# A minibinder along a strand of a Staphylococcaceae dUTP diphosphatase

The binder covers a patch of dUTP diphosphatase from Staphylococcaceae made up of an exposed β-strand, its flanking loops and a nearby helix. In the starting design, a 63-residue minibinder, the second strand pairs with this target strand, while the second helix and the C-terminal region touch the surrounding surface.

Target sequence: MKLQYKLLTATAKEPTRAHSTDAGIDLFTDEEFTLASQEKRVIKTGVAIDIPEGYVGLLTGRSGISSKTDLVVTLGIIDSGYHGDIGINVKNDSLYRSYTIKQHMKLAQLLIVPIVTPYLTLVQEFDETTERNTKGFGSSGE

Starting binder sequence: MKIYELEDFKKILGEYVEEEMIPEYNDIADEVGEKNRAALMESKNGEDLLMSVDGDKVIIEEL

This is the structural model for those sequences.
């Protein structure tokens, strides 16, 4: 499977996979900003990714960021067919410290995950076809 | 993790950033030391770093 991407700005840093077996594709900030205590912001990457049908992009934080800072990246859902700038939703969870994040920081990673999109069907009841046997082997009742 | 006094850190900023960026990062280091701020930055060697303050010390960590 090939994953096509575009750079939407002259300054955007190309997404990378550090090791060929890593689950996540690294995404980098395309702007500098400062987050005050408890502030939330969507930060542009300057990257668009063409996710194929039958897949979803899960945008999430990196363990180094989450374990060593007060920055929390909110999980993002990137649908197939979305060709806009991928934004990283980040919150500064500190009660008193501000964070300055320079341009081109590896703030998030993107996982490409196969999904199903089933048709939703309203029912009044589910089938009650399974009786779980909890008596164990060799039971004499019933 | 590396720990410096603020004034000692300023003397070695060239180990982390390009010479032309030193004035900007001196200003950032002063803000970190004075305003309980942290900064995420990329070193000239491509390392992602956290610069923060604990008391009167500057702490540098790889991310």
């Amino acid at each position: 499977m090939k994953l096509q991407y575009k750079l939407l700005t002259a300054t955007a840093k190309e997404p990378t996979r550090a090791h060929s077996t890593d689950a996540g594709i690294d995404l980098f900030t395309d702007e500098e900003f400062t987050l005050a205590s408890q502030e939330k912001r969507v930060i542009k990457t300057g990257v668009a990714i063409d996710i194929p049908e039958g897949y979803v992009g899960l945008l999430t934080g990196r363990s180094g960021i989450s374990s060593k800072t007060d920055l929390v990246v909110t999980l993002g859902i990137i649908d197939s067919g979305y060709h806009g700038d991928i934004g990283i939703n980040v919150k500064n969870d500190s009660l008193y410290r501000s964070y300055t994040i320079k341009q081109h920081m590896k703030l998030a990673q993107l996982l490409i995950v196969p999904i199903v999109t089933p048709y939703l069907t309203l029912v009044q009841e589910f089938d009650e076809t399974t009786e779980r046997n909890t008596k164990g082997f060799g039971s004499s009742g019933e | 993790m590396k720990i410096y006094e603020l004034e000692d850190f300023k003397k070695i900023l060239g180990e982390y950033v390009e010479e032309e960026m030193i004035p900007e990062y001196n200003d950032i280091a002063d803000e970190v030391g004075e305003k309980n701020r942290a900064a995420l930055m990329e070193s000239k060697n491509g390392e992602d770093l956290l610069m923060s303050v604990d008391g009167d010390k500057v702490i540098i960590e790889e991310l």

All structures and mutation effects here come from computational prediction, and none is measured.

## The paired strand and the helix beside it

Trial 1 makes Y25→P/M41→I in the binder. Y25, in the second helix, rests against target K102, and M41, in the second strand, only grazes target K102 and M105. As modeled, the pair appears to leave binding about the same, and it is not kept. P25 has no lasting contact, and binder E24 and I28 also lose K102, but I41 now lies against it and binder D27 meets target T100. Gains and losses may roughly cancel.

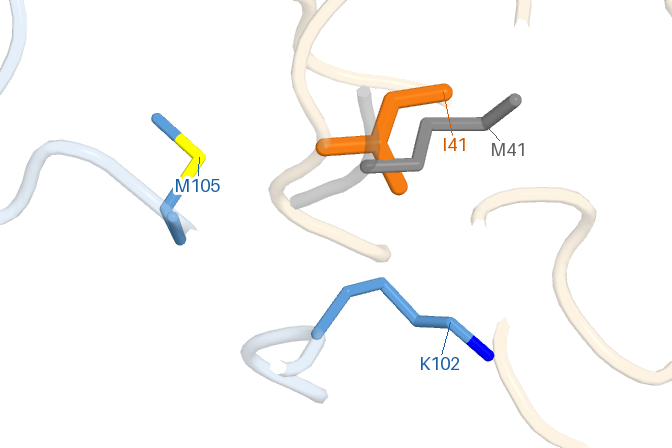
M41→I beside target K102 and M105, with the old side chain in gray, the new one in orange and target residues in blue. Throughout, dashed lines are the polar contacts of just the one model drawn; the discussion ignores those that don't recur across predictions.

Trial 2 is I28→L/R37→M. Helix residue I28 touches target K102, while strand residue R37 leans on target S98 and hydrogen-bonds to it. The takeaway is that predicted binding deteriorates, so the starting design stays. The variant has no reliable placement on the target. Methionine cannot replace arginine as a hydrogen-bond donor, but this trial alone cannot assign the loss to either mutation.

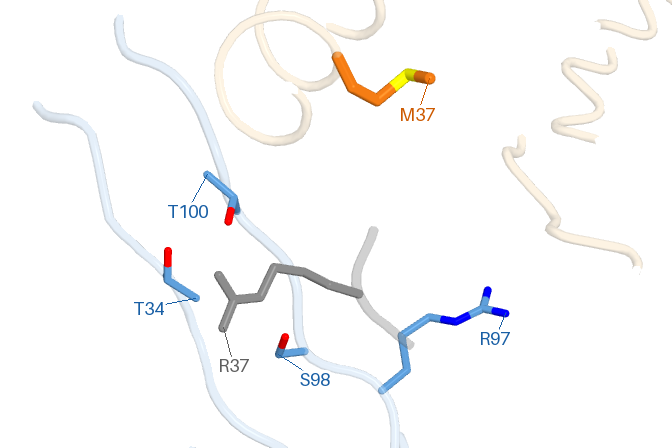
R37→M laid onto the earlier design's pose, with target T34, R97, S98 and T100.

Trial 3 is A38→L/A39→R, both in the second strand. A38 contacts target R97 and Y99 and shares backbone hydrogen bonds with S98 and T100, while A39 just brushes T100. In this variant, the binder's predicted hold is essentially unchanged, and neither mutation is carried forward. L38 and R39 keep the alanines' partners, suggesting that both sites can take a longer side chain. Nearby contacts reshuffle, and binder E42 loses its salt bridge to target K13.

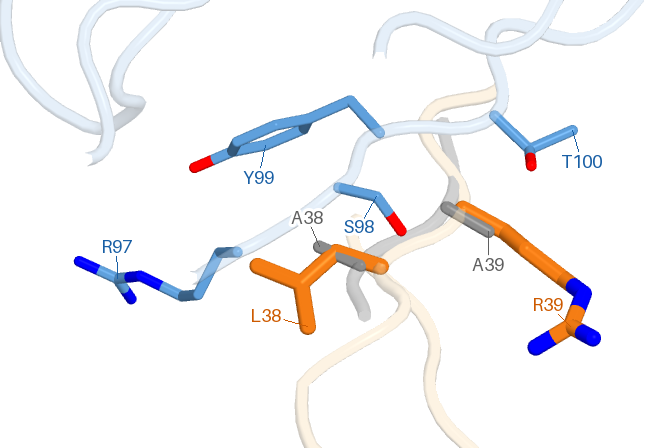
A38→L/A39→R alongside target R97, S98, Y99 and T100.

Trial 4 takes I28→L alone, at the helix position touching target K102. Versus the best design so far, it is predicted to bind better, and it is carried forward. L28 settles against target T100, and binder N36 gains a hydrogen bond to the backbone of target Y96. Moving the side-chain branch away from the backbone may seat the helix more comfortably. This result also points to R37→M as the liability in trial 2.

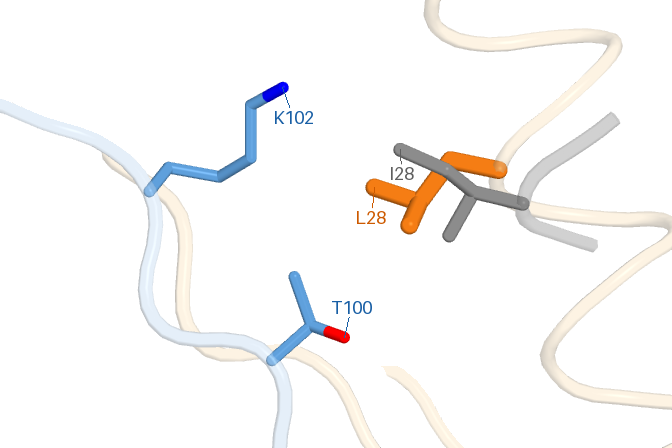
I28→L with target T100 and K102.

## The hydrophobic patch and its polar neighbors

Trial 5 is L40→F/L63→K. Strand residue L40 sits among target L71, Y99 and M105, with its backbone bonded to T100 and K102. The terminal L63 touches I65 and K68 of the target helix. Predicted affinity stands far below that of the best design so far, and the pair is dropped. No dependable bound structure emerges. Crowding by the ring or a new charge beside target I65 could be responsible.

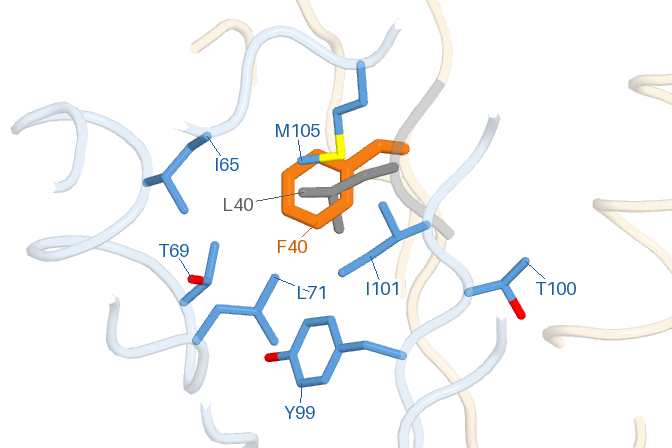
L40→F among target residues including I65, L71, Y99 and M105.

Trial 6, R37→L, replaces the arginine that hydrogen-bonds to target S98. Of note, computed binding goes down sharply, so R37 stays. The binder's position becomes uncertain. As with methionine, the likely problem is a nonpolar side chain where a polar contact used to be.

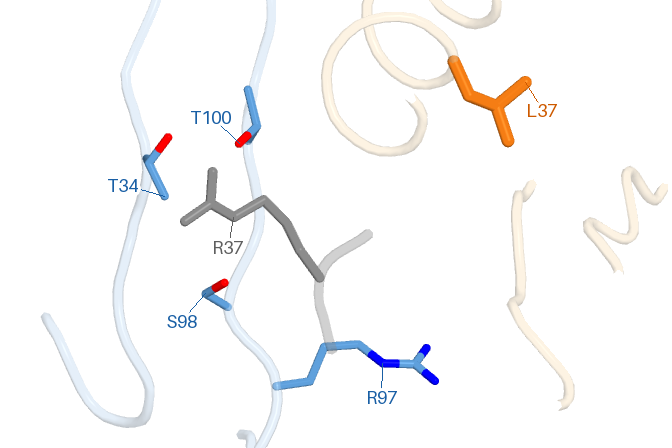
R37→L superimposed on the earlier design's pose, near target T34, R97, S98 and T100.

Trial 7 is G33→R/A38→E. G33, in the second helix, has no persistent target contact, while A38 touches target Y99 and pairs with the backbone of S98 and T100. The modeled pair appears to enhance binding, and both mutations are carried forward. E38 preserves those contacts, lies along target R97 and forms a salt bridge with it, and binder L28 picks up target K102. R33 finds no regular partner. Charge pairing with R97 is a plausible explanation, although the two mutations are not separated here.

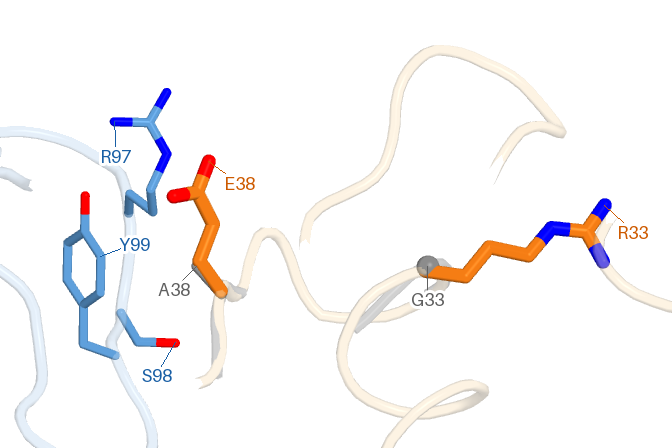
G33→R/A38→E, with target R97, S98 and Y99.

## Around the target helix

Trial 8 is L50→H, in the third strand, where leucine rests on target T69 just past the helix. The upshot is that predicted binding deteriorates badly, and L50 is retained. The complex is too uncertain to assign new contacts. A flat, polar imidazole may be a poor substitute for an aliphatic side chain here.

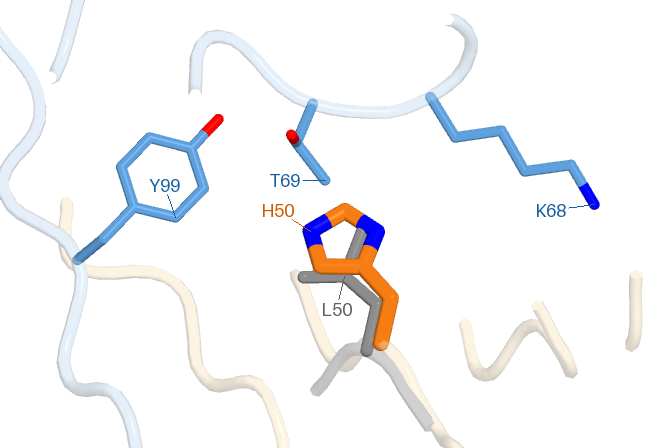
L50→H near target K68, T69 and Y99.

Trial 9 is L63→I, at the terminal residue that now touches target G64, I65 and K68. The variant's hold on the target is predicted to be much weaker, and it is set aside. I63 keeps G64 and I65 but loses K68, which instead contacts binder E61 and forms a salt bridge with it. Leucine's shape may suit this helix better, though such modest contact changes do not explain so large a drop.

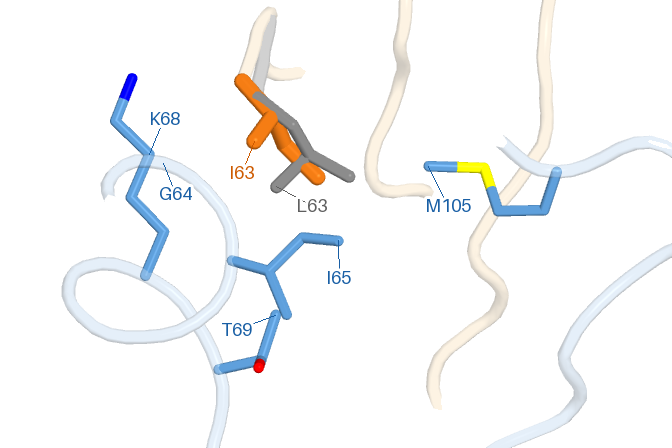
L63→I with target G64, I65, K68, T69 and M105.

## The second strand and the loop leading into it

Trial 10 is N36→W. This loop asparagine touches target Y96, hydrogen-bonds to its backbone and also makes a main-chain bond with target S98. Against the best design so far, the variant is expected to bind far worse, and N36 stays. No clear binding arrangement is found. The bulky indole probably cannot reproduce the small amide's hydrogen-bond geometry.

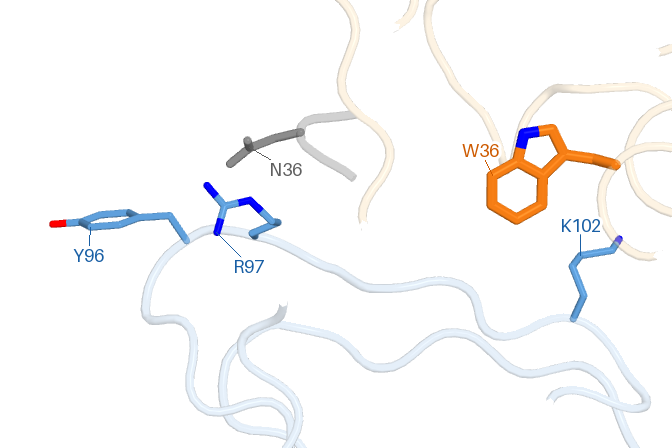
N36→W laid onto the earlier design's pose, with target Y96, R97 and K102.

Trial 11 tests L40→F alone. The leucine now contacts target I65, L71, Y99 and M105. Computed affinity falls far below that of the best design so far, and the mutation is dropped. The binder again lacks a trustworthy placement, this time with L63 intact. The rigid ring may not fit the space among these hydrophobic residues. It could account for trial 5 by itself, which leaves the effect of L63→K unknown.

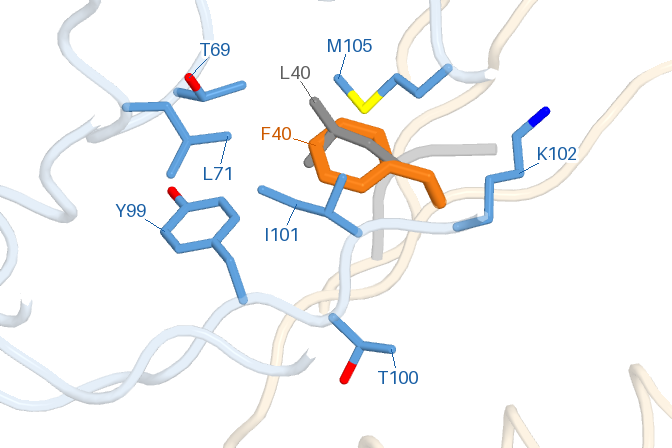
L40→F with target residues including L71, Y99, I101 and M105.

Trial 12 isolates R37→M. Here the arginine touches target T34 as well as hydrogen-bonding to S98. Predicted binding goes down steeply, and R37 is retained. The new contacts cannot be read reliably. Methionine is long and flexible like arginine, so the missing feature is probably the charged, hydrogen-bonding tip.

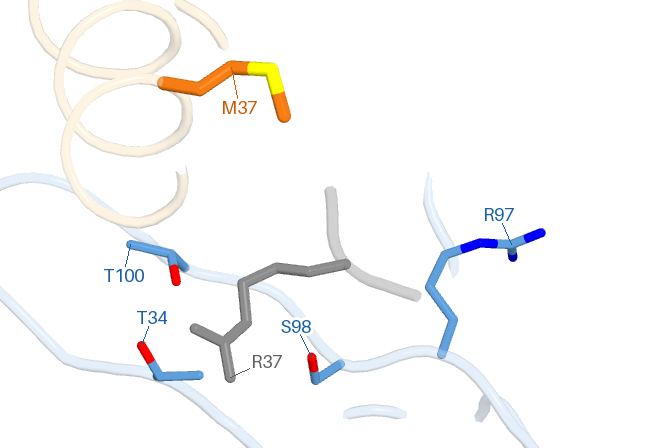
R37→M overlaid on the earlier design's pose, beside target T34, R97, S98 and T100.

Trial 13, L40→M, returns to the leucine among target I65, L71, Y99 and M105. The modeled mutation appears to impair binding, though less than phenylalanine does, and it is not kept. M40 preserves the backbone bonds and trades target Y99 for I101. Binder M41 loses target K102, and binder L63 loses target G64. A flexible chain seems to fit the site, but may fill it less snugly than branched leucine.

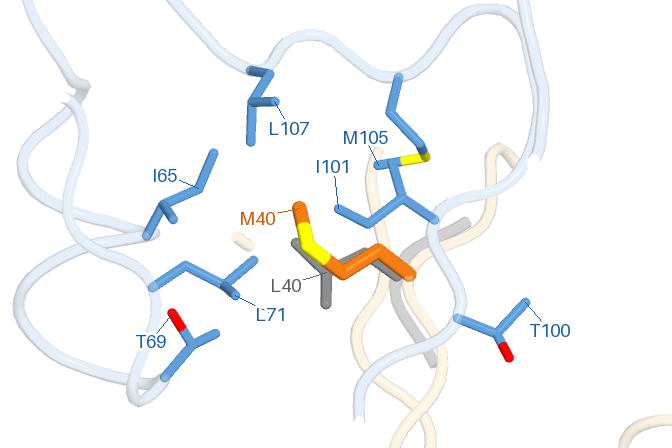
L40→M among target residues including I65, L71, I101 and M105.

Trial 14 is N36→H, at the loop residue bonded to the backbone of target Y96 and S98. The takeaway is a severe deterioration in predicted binding, so asparagine stays. The bound arrangement is unresolved. Histidine is polar and smaller than tryptophan, which suggests that the site depends on the particular size and geometry of the amide.

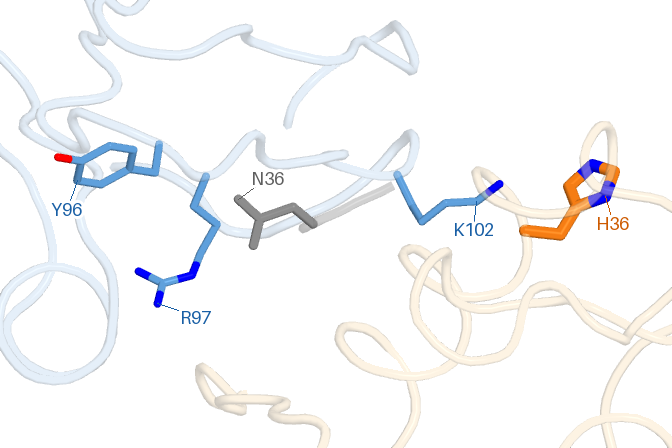
N36→H placed on the earlier design's pose, with target Y96, R97 and K102.

Trial 15 is E38→Y/L40→F. E38 forms the salt bridge with target R97 and touches Y99, while L40 occupies the adjoining hydrophobic patch. The binder's computed hold is far weaker in this variant, and neither mutation is kept. No credible complex is available to inspect. Tyrosine removes the negative charge, but L40→F is already damaging alone, so the ring at position 38 cannot be judged.

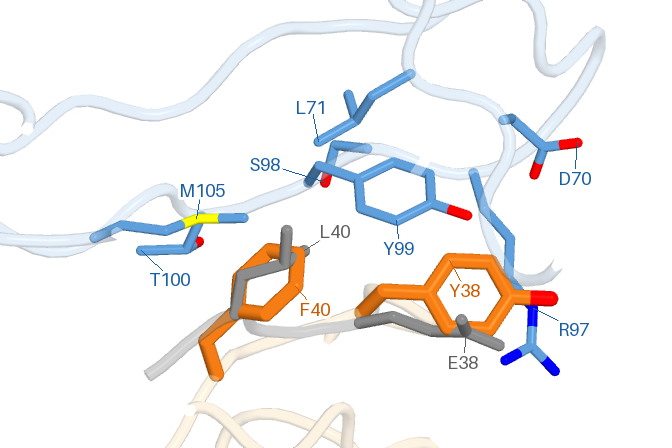
E38→Y/L40→F with target residues including L71, R97, Y99 and M105.

Trial 16 is A39→L, where alanine makes only glancing contact with target T100. Versus the best design so far, it is predicted to bind much worse, and A39 stays. The binder has no well-defined position, and the contacts offer no explanation. Size alone seems insufficient, since arginine is tolerated here in trial 3. Leucine's branching or the different neighboring residues may matter.

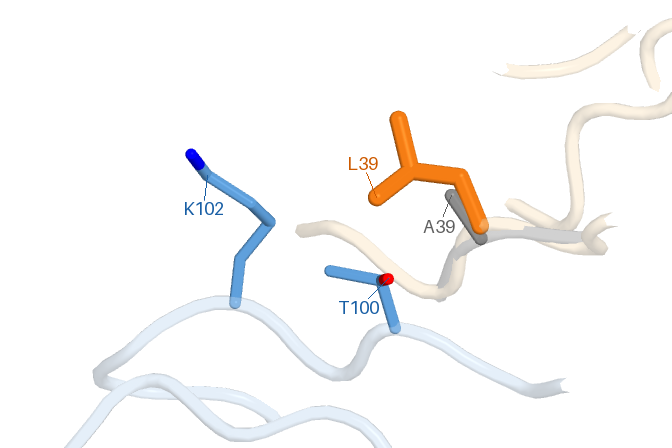
A39→L laid onto the earlier design's pose, near target T100 and K102.

Trial 17 is M41→F, at a strand position that now lies against target K102. Predicted affinity stands above that of the best design so far, and F41 is carried forward. Its partner is still K102, so no new contact explains the gain. The ring may offer a broader, firmer surface to the lysine's aliphatic stem.

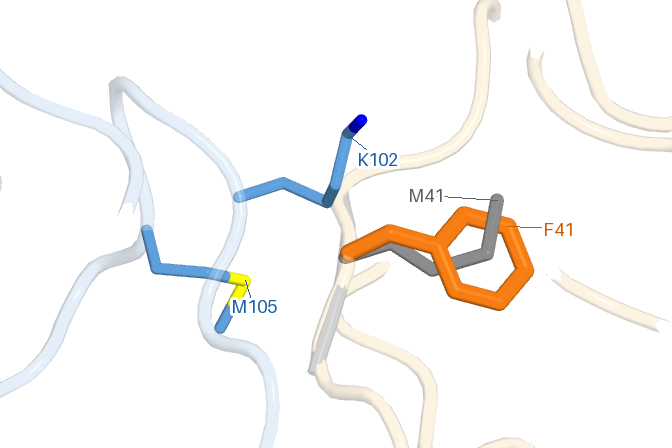
M41→F beside target K102 and M105.

Trial 18, E38→T, replaces the glutamate that touches target R97 and Y99 and pairs with the charge of R97. In the prediction, binding goes down, and E38 is retained. T38 keeps Y99 and the backbone bonds but loses R97 entirely. Binder N36 also loses its bonds to target Y96 and S98, and binder L63 loses target G64. With binder R33 unchanged, this supports a contribution from glutamate itself, probably through its reach and charge.

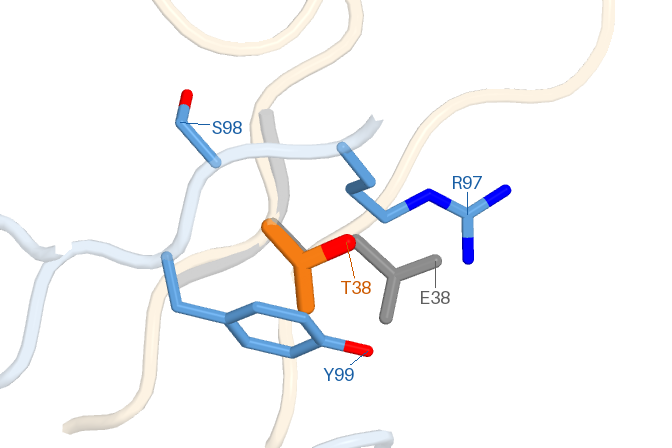
E38→T with target R97, S98 and Y99.

Trial 19 is R37→Y, again at the arginine that hydrogen-bonds to target S98. As modeled, it appears to impair binding greatly, and it is not kept. Y37 lies against target T34 and S98 without that hydrogen bond. Binder N36 loses its bonds to target Y96 and S98, and binder L28 leaves target T100, although binder E61 gains target K68. Together with leucine and methionine, tyrosine suggests that surface contact cannot replace arginine's polar interaction.

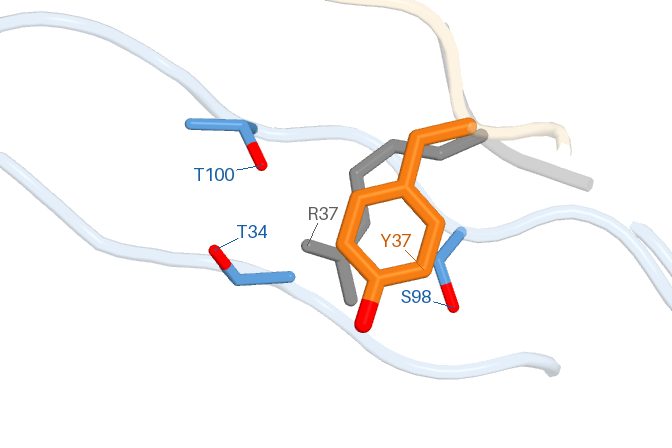
R37→Y with target T34, S98 and T100.

## The interface as a whole

The highest-ranked design is the one from trial 17, carrying I28→L/G33→R/A38→E/M41→F. It is predicted to bind far better than the starting design, and its interface is modeled with confidence.

Final binder sequence: MKIYELEDFKKILGEYVEEEMIPEYNDLADEVREKNREALFESKNGEDLLMSVDGDKVIIEEL

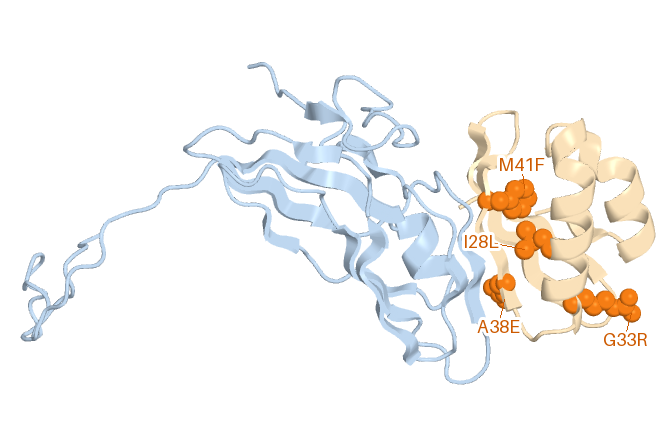
The whole final complex, with the target in pale blue, the binder in pale orange and side chains that differ from the start as orange spheres.

The predictions favor a binder strand that pairs with the backbone of target S98, T100 and K102 and has polar side chains at its start. These are asparagine at binder position 36 for the backbone of target Y96, arginine at 37 for target S98, and glutamate at 38 for target R97. Farther along, they favor leucine at 40 among target I65, L71, Y99, I101 and M105, then phenylalanine at 41 against target K102.

Around that strand, the preferred side chain is leucine at binder position 28 against target T100, at 50 against target K68 and T69, and at 63 against the target helix. Binder E24, E42 and D48 add modeled salt bridges to basic target residues, but their importance is untested, as is the separate value of binder R33.

The predictions argue against tryptophan or histidine at binder position 36, leucine, methionine or tyrosine at 37, threonine at 38, leucine at 39, phenylalanine or methionine at 40, and histidine at 50. At the nonpolar sites, shape appears to matter alongside hydrophobicity: even isoleucine, an isomer of leucine, ranks below it at both 28 and 63.